# Side-chain swaps in an antibody Fv modelled against a DUF1844 domain-containing protein

The target is a bacterial DUF1844 domain-containing protein, possibly a single domain of it. Its site is largely helical and rich in acidic side chains, interspersed with aliphatic and aromatic ones. All structures and outcomes here are computed, and none rests on a binding measurement.

Target sequence: MSQEKATFIHLIVSMAEAAYVNLGVVEDPFTKKKAKDLKQAKYTIDMLEVLKEKTKGNLNKEEEELFDEVLYDLRVRYLEESKQSG

Starting Fv: VH: QVQLQQSGDDLVKPGASVKLSCKASGYTLFYSSLDWIKQRPGQGLEWIGRILPYIGLAYYNEIFKGKATLTVDISSSTAYIQLSSLSSEDSAVYFCARFIVSYRSLIYWGQGTSVTVSS VL: DIQMTQSPASLSASVGETVTITCRTSGDVEGRLAWYQQKQGKSPQLLVYNADNLADGVPSRFSGSGSVTQYTLKISSLQPEDFGNYYCQHSYNNIITFGGGTKVEIK

Modelled complex:
Amino acid sequence: MSQEKATFIHLIVSMAEAAYVNLGVVEDPFTKKKAKDLKQAKYTIDMLEVLKEKTKGNLNKEEEELFDEVLYDLRVRYLEESKQSG
Amino acid sequence: QVQLQQSGDDLVKPGASVKLSCKASGYTLFYSSLDWIKQRPGQGLEWIGRILPYIGLAYYNEIFKGKATLTVDISSSTAYIQLSSLSSEDSAVYFCARFIVSYRSLIYWGQGTSVTVSS
Amino acid sequence: DIQMTQSPASLSASVGETVTITCRTSGDVEGRLAWYQQKQGKSPQLLVYNADNLADGVPSRFSGSGSVTQYTLKISSLQPEDFGNYYCQHSYNNIITFGGGTKVEIK
């Protein structure tokens, strides 16, 4: 009996998953296919940036470390996938 | 506090596979990336790859693609590296280490596991 | 990819001396460079991160400096426990690269 509570971590991970799917590096969990939409990926990453700024000073250590890692990796991956689309 | 406890040393035959473990405690493995590093006897440090547990993706140094496979088991708080098709070049100490983005550095290291491939 | 050249490959020094180790990079790493100490048979330990920040618990006789493509680790007043190997490291696009290492030996 695991009851999943809505948490800030779940929000970050959900948005990150959407960005990774749009980068074409993770299968869409519904369609089971990889497809790039780099415009949508960038938009989602930008939304995460806005969220990070709006929550500044209100994150616990685990939330902040995860958020930093997610944004770092998504930015790096976005640049890599943008080169391949070239 | 944060600790990475690695599995015991292995003696293996050429052509075999080995799976090494790295058990994390003092933090939640799901929230943080974990890296693996190789060091052959008397040699320097060589980065193998990084796994991102929250999304299940791994990044590899090109020379380890096809050699190493990184996985995690969140329920046991354990990360794994599997090394395939072992040869004498794979005889080394293997470390796991936790990468912290704000430091751009490997802050916490496991004690290392020595793998010896004997012919 | 960023290439890293660490020098010297080895050096001999006496207790109390000051030594410097240099890490040169083929491109600008923007100060995102770390230094590690590894004693024989042990794991590496972080000394310096982001070029000039001392990690927690590291003695103040260690210091890092540098910018762009040239970085330096300085060990002032060398102690017996400082003998061992030293490595620089940077992270670029989720890739970690280590320098070739510097062995610091007792003279």

Numbering runs sequentially along each chain rather than following an antibody scheme. Binder residues are marked heavy-chain or light-chain, and all others belong to the target. Each candidate is built from and compared with the template, the best design so far.

## 1. Heavy-chain Y31S

With Y31S in CDR-H1, predicted affinity rises. The tyrosine lay against target Ile9 and Glu62. Serine hydrogen-bonds to Glu62 and touches Leu66, while heavy-chain Phe30 takes over the Ile9 contact. A compact side chain probably fits better here than a bulky ring. This candidate becomes the template.

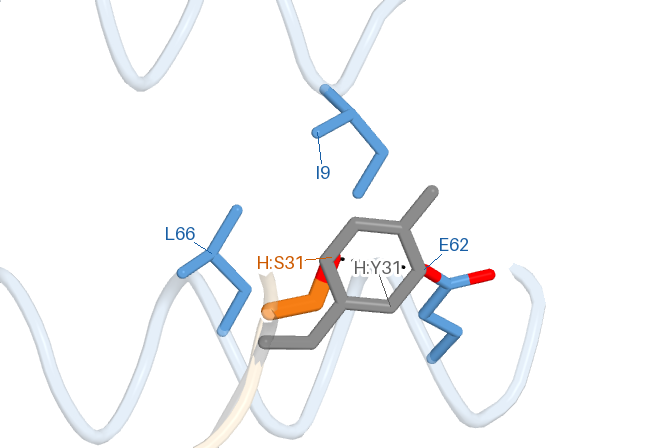
Heavy-chain Y31S near Ile9, Glu62 and Leu66, with the old side chain gray, the new one orange and target residues blue. The close-ups each come from a single predicted structure, whose polar contacts are dashed; the text follows the consensus of the predictions, so the two can differ.

## 2. Heavy-chain L52N and light-chain S91F

The L52N and S91F candidate is predicted to bind more tightly. In CDR-H2, asparagine hydrogen-bonds to Asp73, a carboxylate that leucine could only lean on. In CDR-L3, phenylalanine rests against Tyr72, which serine hardly reached. Heavy-chain Tyr59 lets go of Asp73, and the heavy-chain Ala58 backbone gains a hydrogen bond to Arg77. Both swaps suit their partners chemically, but their contributions cannot be separated. Both enter the template.

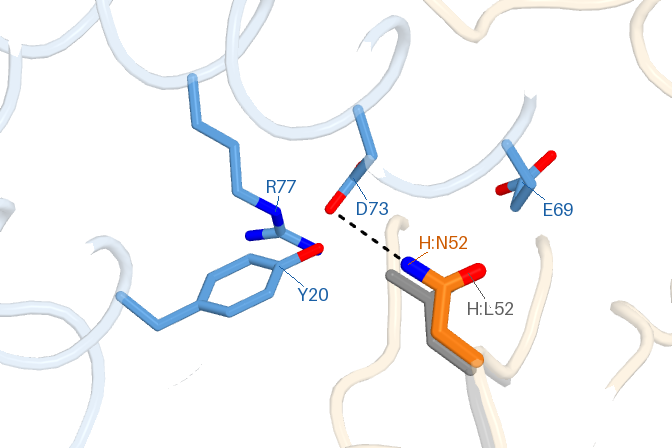
Heavy-chain L52N with target Tyr20, Glu69, Asp73 and Arg77.

## 3. Heavy-chain R50T/F99G

Predicted affinity falls sharply with R50T/F99G. The original side chains, in CDR-H2 and CDR-H3, only grazed Glu69, yet the candidate cannot be placed reliably on the target. Such light contacts do not explain the result, although the two large residues may support the loops.

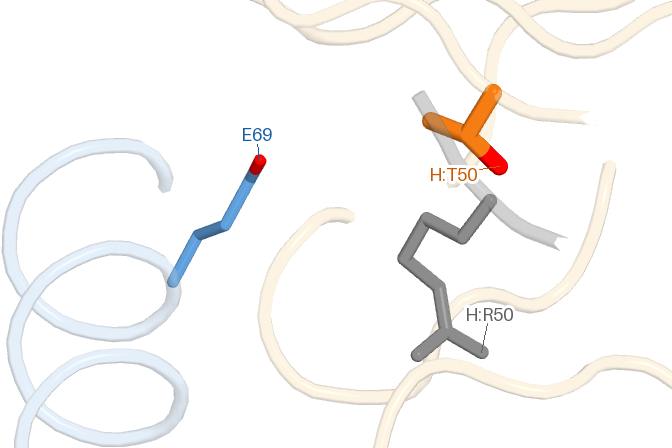
Heavy-chain R50T with target Glu69.

## 4. Heavy-chain S31R/Y54W and light-chain F91D

Combining S31R/Y54W with F91D gives weaker predicted binding. Arginine forms salt bridges with Glu62 and Glu65, tryptophan keeps the hydrogen bond to Tyr20 and spreads onto Glu69 and Asp73, and aspartate replaces ring contact with a hydrogen bond to Tyr72. Meanwhile heavy-chain Phe30, Ser33 and Ile55 lose interactions. The new contacts bring no net benefit, and no single swap can be blamed.

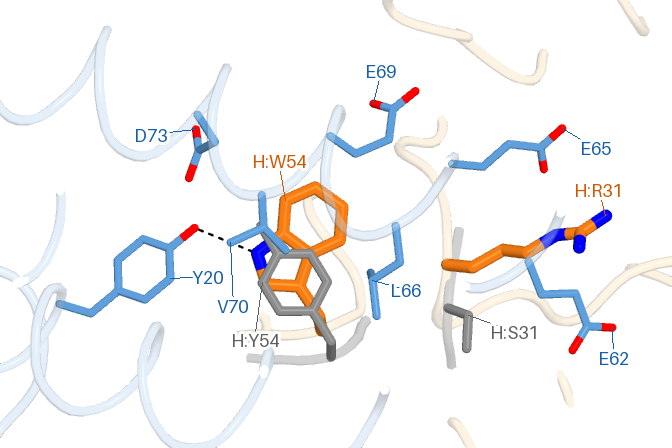
Heavy-chain Y54W and S31R with target Tyr20, Glu62, Glu65, Leu66, Glu69, Val70 and Asp73.

## 5. Heavy-chain T28R/S33K/A58D

The T28R/S33K/A58D candidate is predicted to bind far more weakly, and its modelled position is uncertain. In the template, heavy-chain Thr28 skims Glu62, heavy-chain Ser33 hydrogen-bonds to Glu69, and the heavy-chain Ala58 backbone bonds to Arg77. Each new charge is opposite to that of its target neighbour, so complementary charge alone seems insufficient. Crowding by lysine is one possible cause.

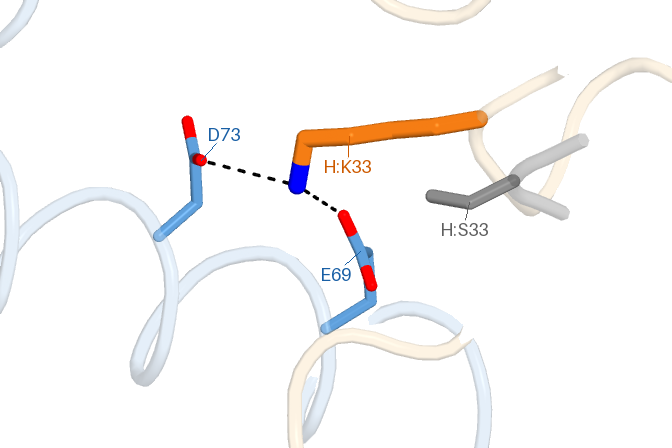
Heavy-chain S33K with target Glu69 and Asp73.

## 6. Heavy-chain S31D/Y59S

S31D/Y59S brings a large fall in predicted affinity. Aspartate loses the hydrogen bond to Glu62 and may be repelled by its like charge. In CDR-H2, serine bonds to Arg77 but gives up the tyrosine's contacts with Val76 and Glu80. Either swap, or both, could be responsible.

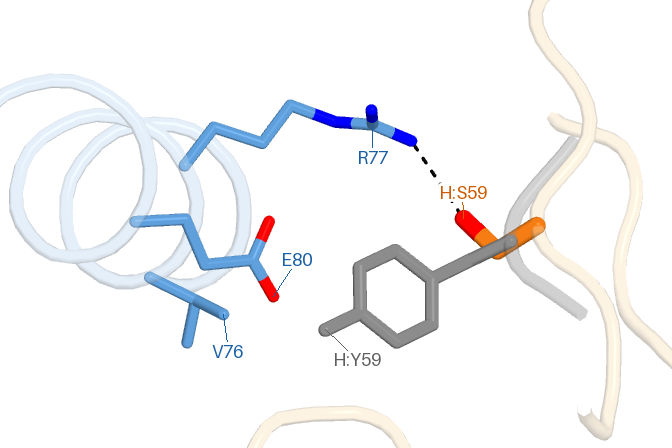
Heavy-chain Y59S with target Val76, Arg77 and Glu80.

## 7. Heavy-chain Y54H/I100L

Predicted affinity is essentially unchanged by Y54H/I100L. Histidine loses the tyrosine's hydrogen bond and contact with Tyr20, but stays against Leu66 and Val70 and reaches Val13. Leucine touches Glu65 as isoleucine did. A ring covering this nonpolar patch may matter more than the hydrogen bond. The template is retained.

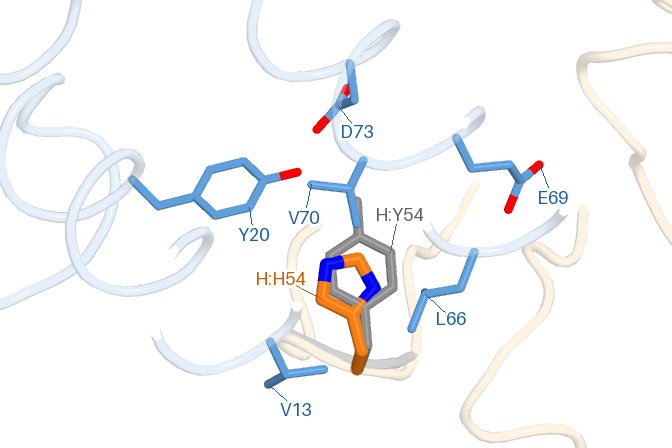
Heavy-chain Y54H with target Val13, Tyr20, Leu66, Glu69, Val70 and Asp73.

## 8. Heavy-chain F99E and light-chain F91L

With F99E and F91L, the Fv is predicted to bind much more weakly, and no dependable arrangement of the complex emerges. The swaps remove the rings beside Glu69 and Tyr72, respectively. A new carboxylate near Glu69 could be repulsive, but neither swap is tested alone.

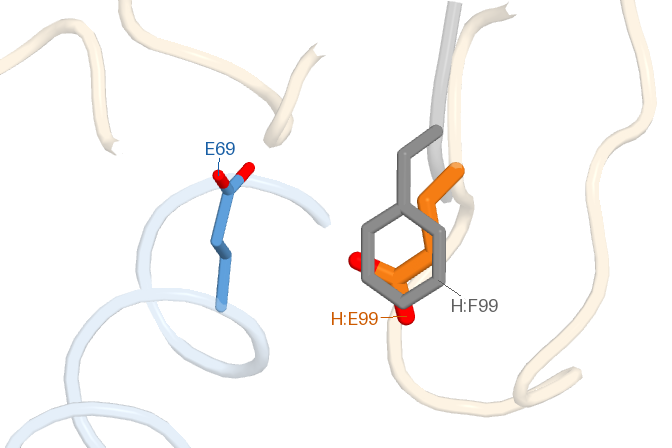
Heavy-chain F99E with target Glu69.

## 9. Heavy-chain V101A

V101A in CDR-H3 lowers predicted affinity steeply. Valine sits against Asp68, Glu69 and Tyr72, whereas alanine reaches only Glu69. Heavy-chain Ser102 gains hydrogen bonds to Glu65, but the salt bridge from heavy-chain Arg98 to that residue disappears. The branched side chain appears to seat the loop on the helix.

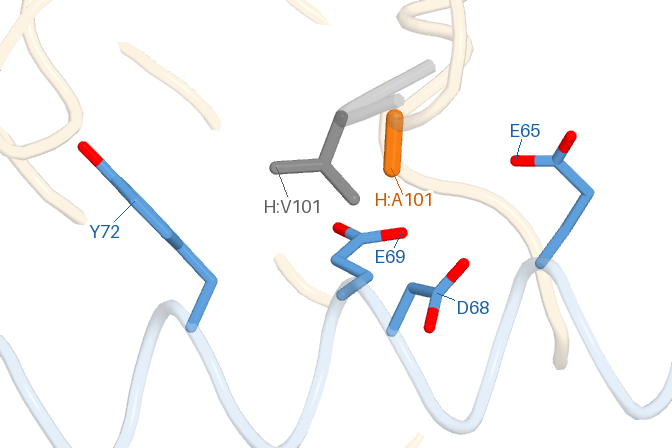
Heavy-chain V101A with target Glu65, Asp68, Glu69 and Tyr72.

## 10. Heavy-chain Y59V

The Y59V candidate is predicted to bind more weakly. Tyrosine lies along Val76 and Glu80 and hydrogen-bonds to the latter, while valine merely brushes Arg77. Heavy-chain Leu57 and Ala58 also lose their hold on Arg77. This position probably needs the tyrosine's reach.

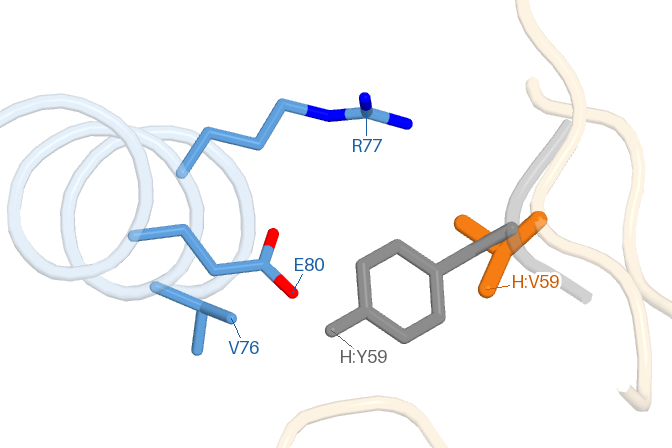
Heavy-chain Y59V with target Val76, Arg77 and Glu80.

## 11. Heavy-chain Y54E

Predicted affinity drops heavily with Y54E. Glutamate keeps only the Leu66 contact, abandoning Tyr20 and Val70, and heavy-chain Phe30 separates from Ile9 and Val13. Given the tolerance of histidine in candidate 7, the likely problem is replacing a ring with a negative charge on a nonpolar patch bordered by acids.

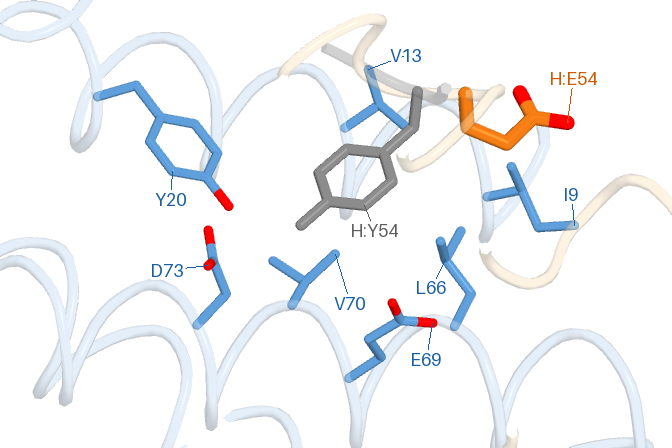
Heavy-chain Y54E with target Ile9, Val13, Tyr20, Leu66, Glu69, Val70 and Asp73.

## 12. Heavy-chain T28N and light-chain R32E/N93Q

Together, T28N and R32E/N93Q raise predicted affinity. Heavy-chain Asn28 hydrogen-bonds to Glu62, which threonine scarcely met. Light-chain Gln93 preserves the backbone hydrogen bond to Tyr72, and its longer side chain reaches Val76. Light-chain position 32, in CDR-L1, has no persistent target contact before or after. The gain cannot be assigned to one swap, and all three are carried forward.

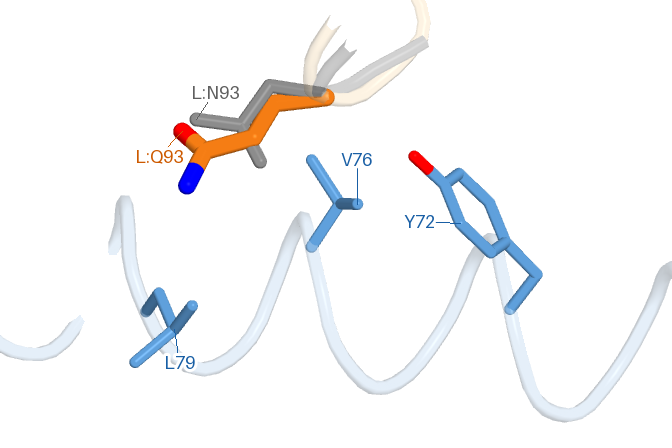
Light-chain N93Q with target Tyr72, Val76 and Leu79.

## 13. Heavy-chain S31I and light-chain N94Y

Pairing S31I with N94Y weakens predicted binding. Isoleucine touches Ile9, Glu62 and Leu66 but cannot make serine's hydrogen bond, and heavy-chain Asn28 also loses its bond to Glu62. In CDR-L3, tyrosine keeps the Val76 contact but forfeits asparagine's hydrogen bond to Asp73. Heavy-chain Tyr59 shifts its bonding from Glu80 to Asp73 and Arg77. Both ends of the interface change, leaving the cause open.

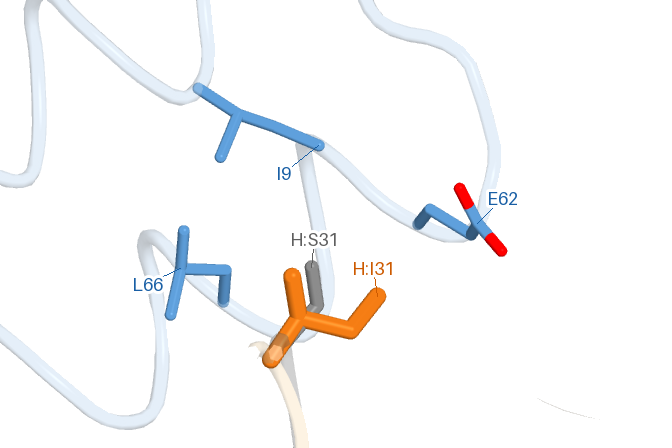
Heavy-chain S31I with target Ile9, Glu62 and Leu66.

## 14. Heavy-chain S31V and light-chain N94Y

Predicted affinity also falls for S31V with N94Y. Valine contacts Glu62 and Leu66 without serine's hydrogen bond. Light-chain Tyr94 bonds to Glu80 instead of Asp73, while heavy-chain Tyr59 leaves Glu80 and the heavy-chain Ala58 backbone releases Arg77. The similar rearrangement in both candidates casts suspicion on N94Y.

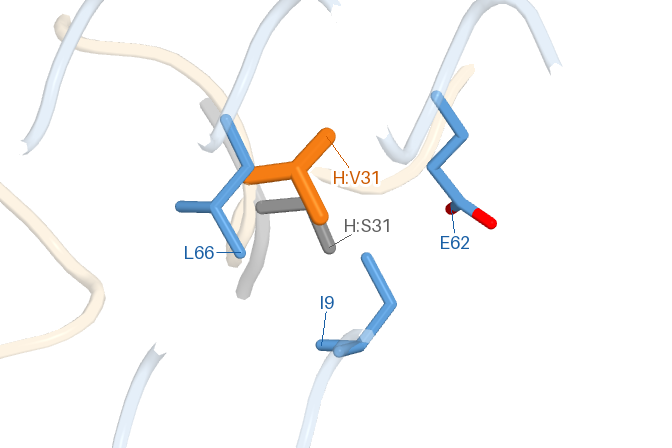
Heavy-chain S31V with target Ile9, Glu62 and Leu66.

## 15. Heavy-chain V101A

On the present template, V101A is predicted to bind more weakly, though the fall is smaller than in candidate 9. Alanine stays near Asp68 and Glu69 and gains a backbone hydrogen bond to Glu65. Its contact with Tyr72 and the heavy-chain Arg98 salt bridge are lost again, supporting a role for valine's bulk.

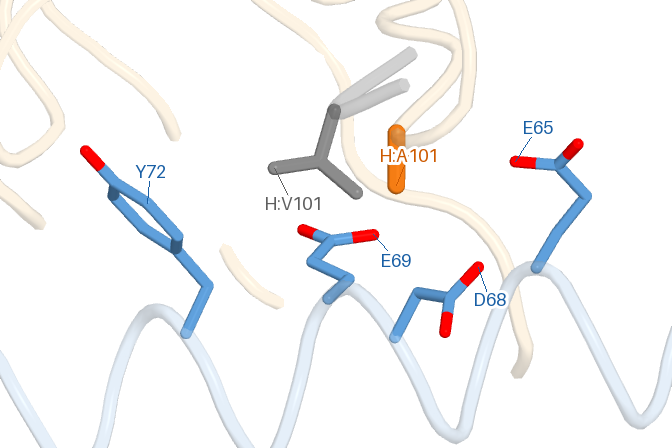
Heavy-chain V101A with target Glu65, Asp68, Glu69 and Tyr72.

## 16. Heavy-chain S33A

S33A leaves predicted affinity about level. Alanine rests against Glu69 where serine made a hydrogen bond, and heavy-chain Ser31 and Asn52 gain contact with Leu66 and Glu69, respectively. The hydroxyl seems dispensable when the side chain stays small. The swap is not adopted.

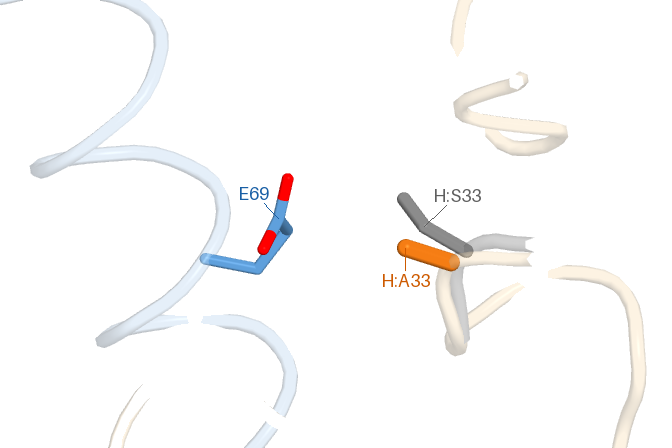
Heavy-chain S33A with target Glu69.

## 17. Heavy-chain S31V

Alone, S31V makes no appreciable difference to predicted affinity. Valine touches Ile9, Glu62 and Leu66, perhaps offsetting the loss of hydrogen bonds to Glu62 from this position and heavy-chain Asn28. This points to light-chain N94Y as the liability in candidate 14, and suggests that serine's advantage over tyrosine lies mainly in size. The template is unchanged.

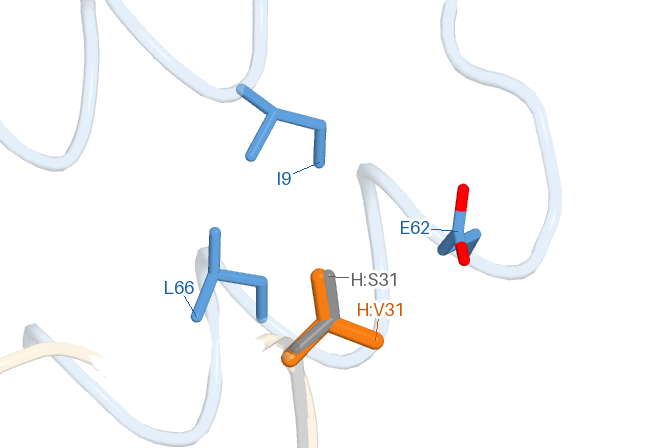
Heavy-chain S31V with target Ile9, Glu62 and Leu66.

## The resulting design and what the target favors

Candidate 12 is the best overall, carrying heavy-chain T28N/Y31S/L52N and light-chain R32E/S91F/N93Q. It is predicted to bind far more tightly than the starting Fv, and its interface is modelled with confidence.

Final Fv: VH: QVQLQQSGDDLVKPGASVKLSCKASGYNLFSSSLDWIKQRPGQGLEWIGRINPYIGLAYYNEIFKGKATLTVDISSSTAYIQLSSLSSEDSAVYFCARFIVSYRSLIYWGQGTSVTVSS VL: DIQMTQSPASLSASVGETVTITCRTSGDVEGELAWYQQKQGKSPQLLVYNADNLADGVPSRFSGSGSVTQYTLKISSLQPEDFGNYYCQHFYQNIITFGGGTKVEIK

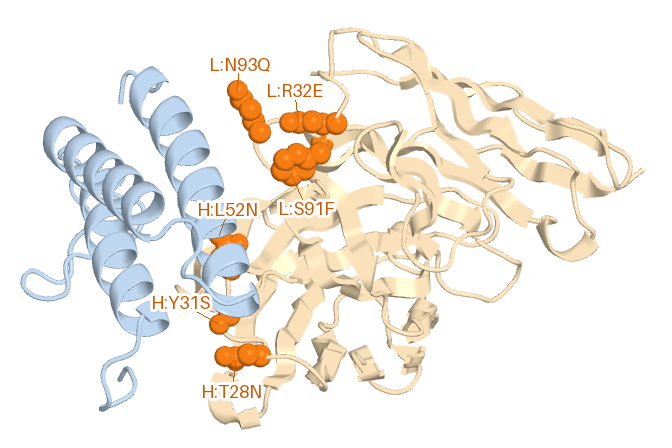
The final complex, with the target pale blue, the binder pale orange and side chains that differ from the start as orange spheres.

The predictions favor shape-matched contacts at three heavy-chain positions. Position 54 suits a ring, tyrosine or apparently histidine, over Leu66 and Val70. Position 59 suits tyrosine extending to Glu80, and position 101 suits valine against Asp68, Glu69 and Tyr72. Heavy-chain Phe30, Ile55 and Leu57 cover further nonpolar surface, and heavy-chain Arg98 pairs with Glu65.

Small side chains are favored at heavy-chain positions 31 (serine or valine) and 33 (serine or alanine). Neutral amides suit the target's acids, with light-chain Asn94 and heavy-chain Asn52 at Asp73, and heavy-chain Asn28 at Glu62. The last two, like light-chain Phe91 and Gln93 beside Tyr72 and Val76, have support only from combined swaps.

The predictions argue against glutamate at heavy-chain position 54, shortening heavy-chain Tyr59 or Val101, and tyrosine at light-chain position 94. On the weaker evidence of combinations, they also discourage replacing heavy-chain Phe99 and adding charged side chains to CDR-H1, even positive ones facing this acidic surface.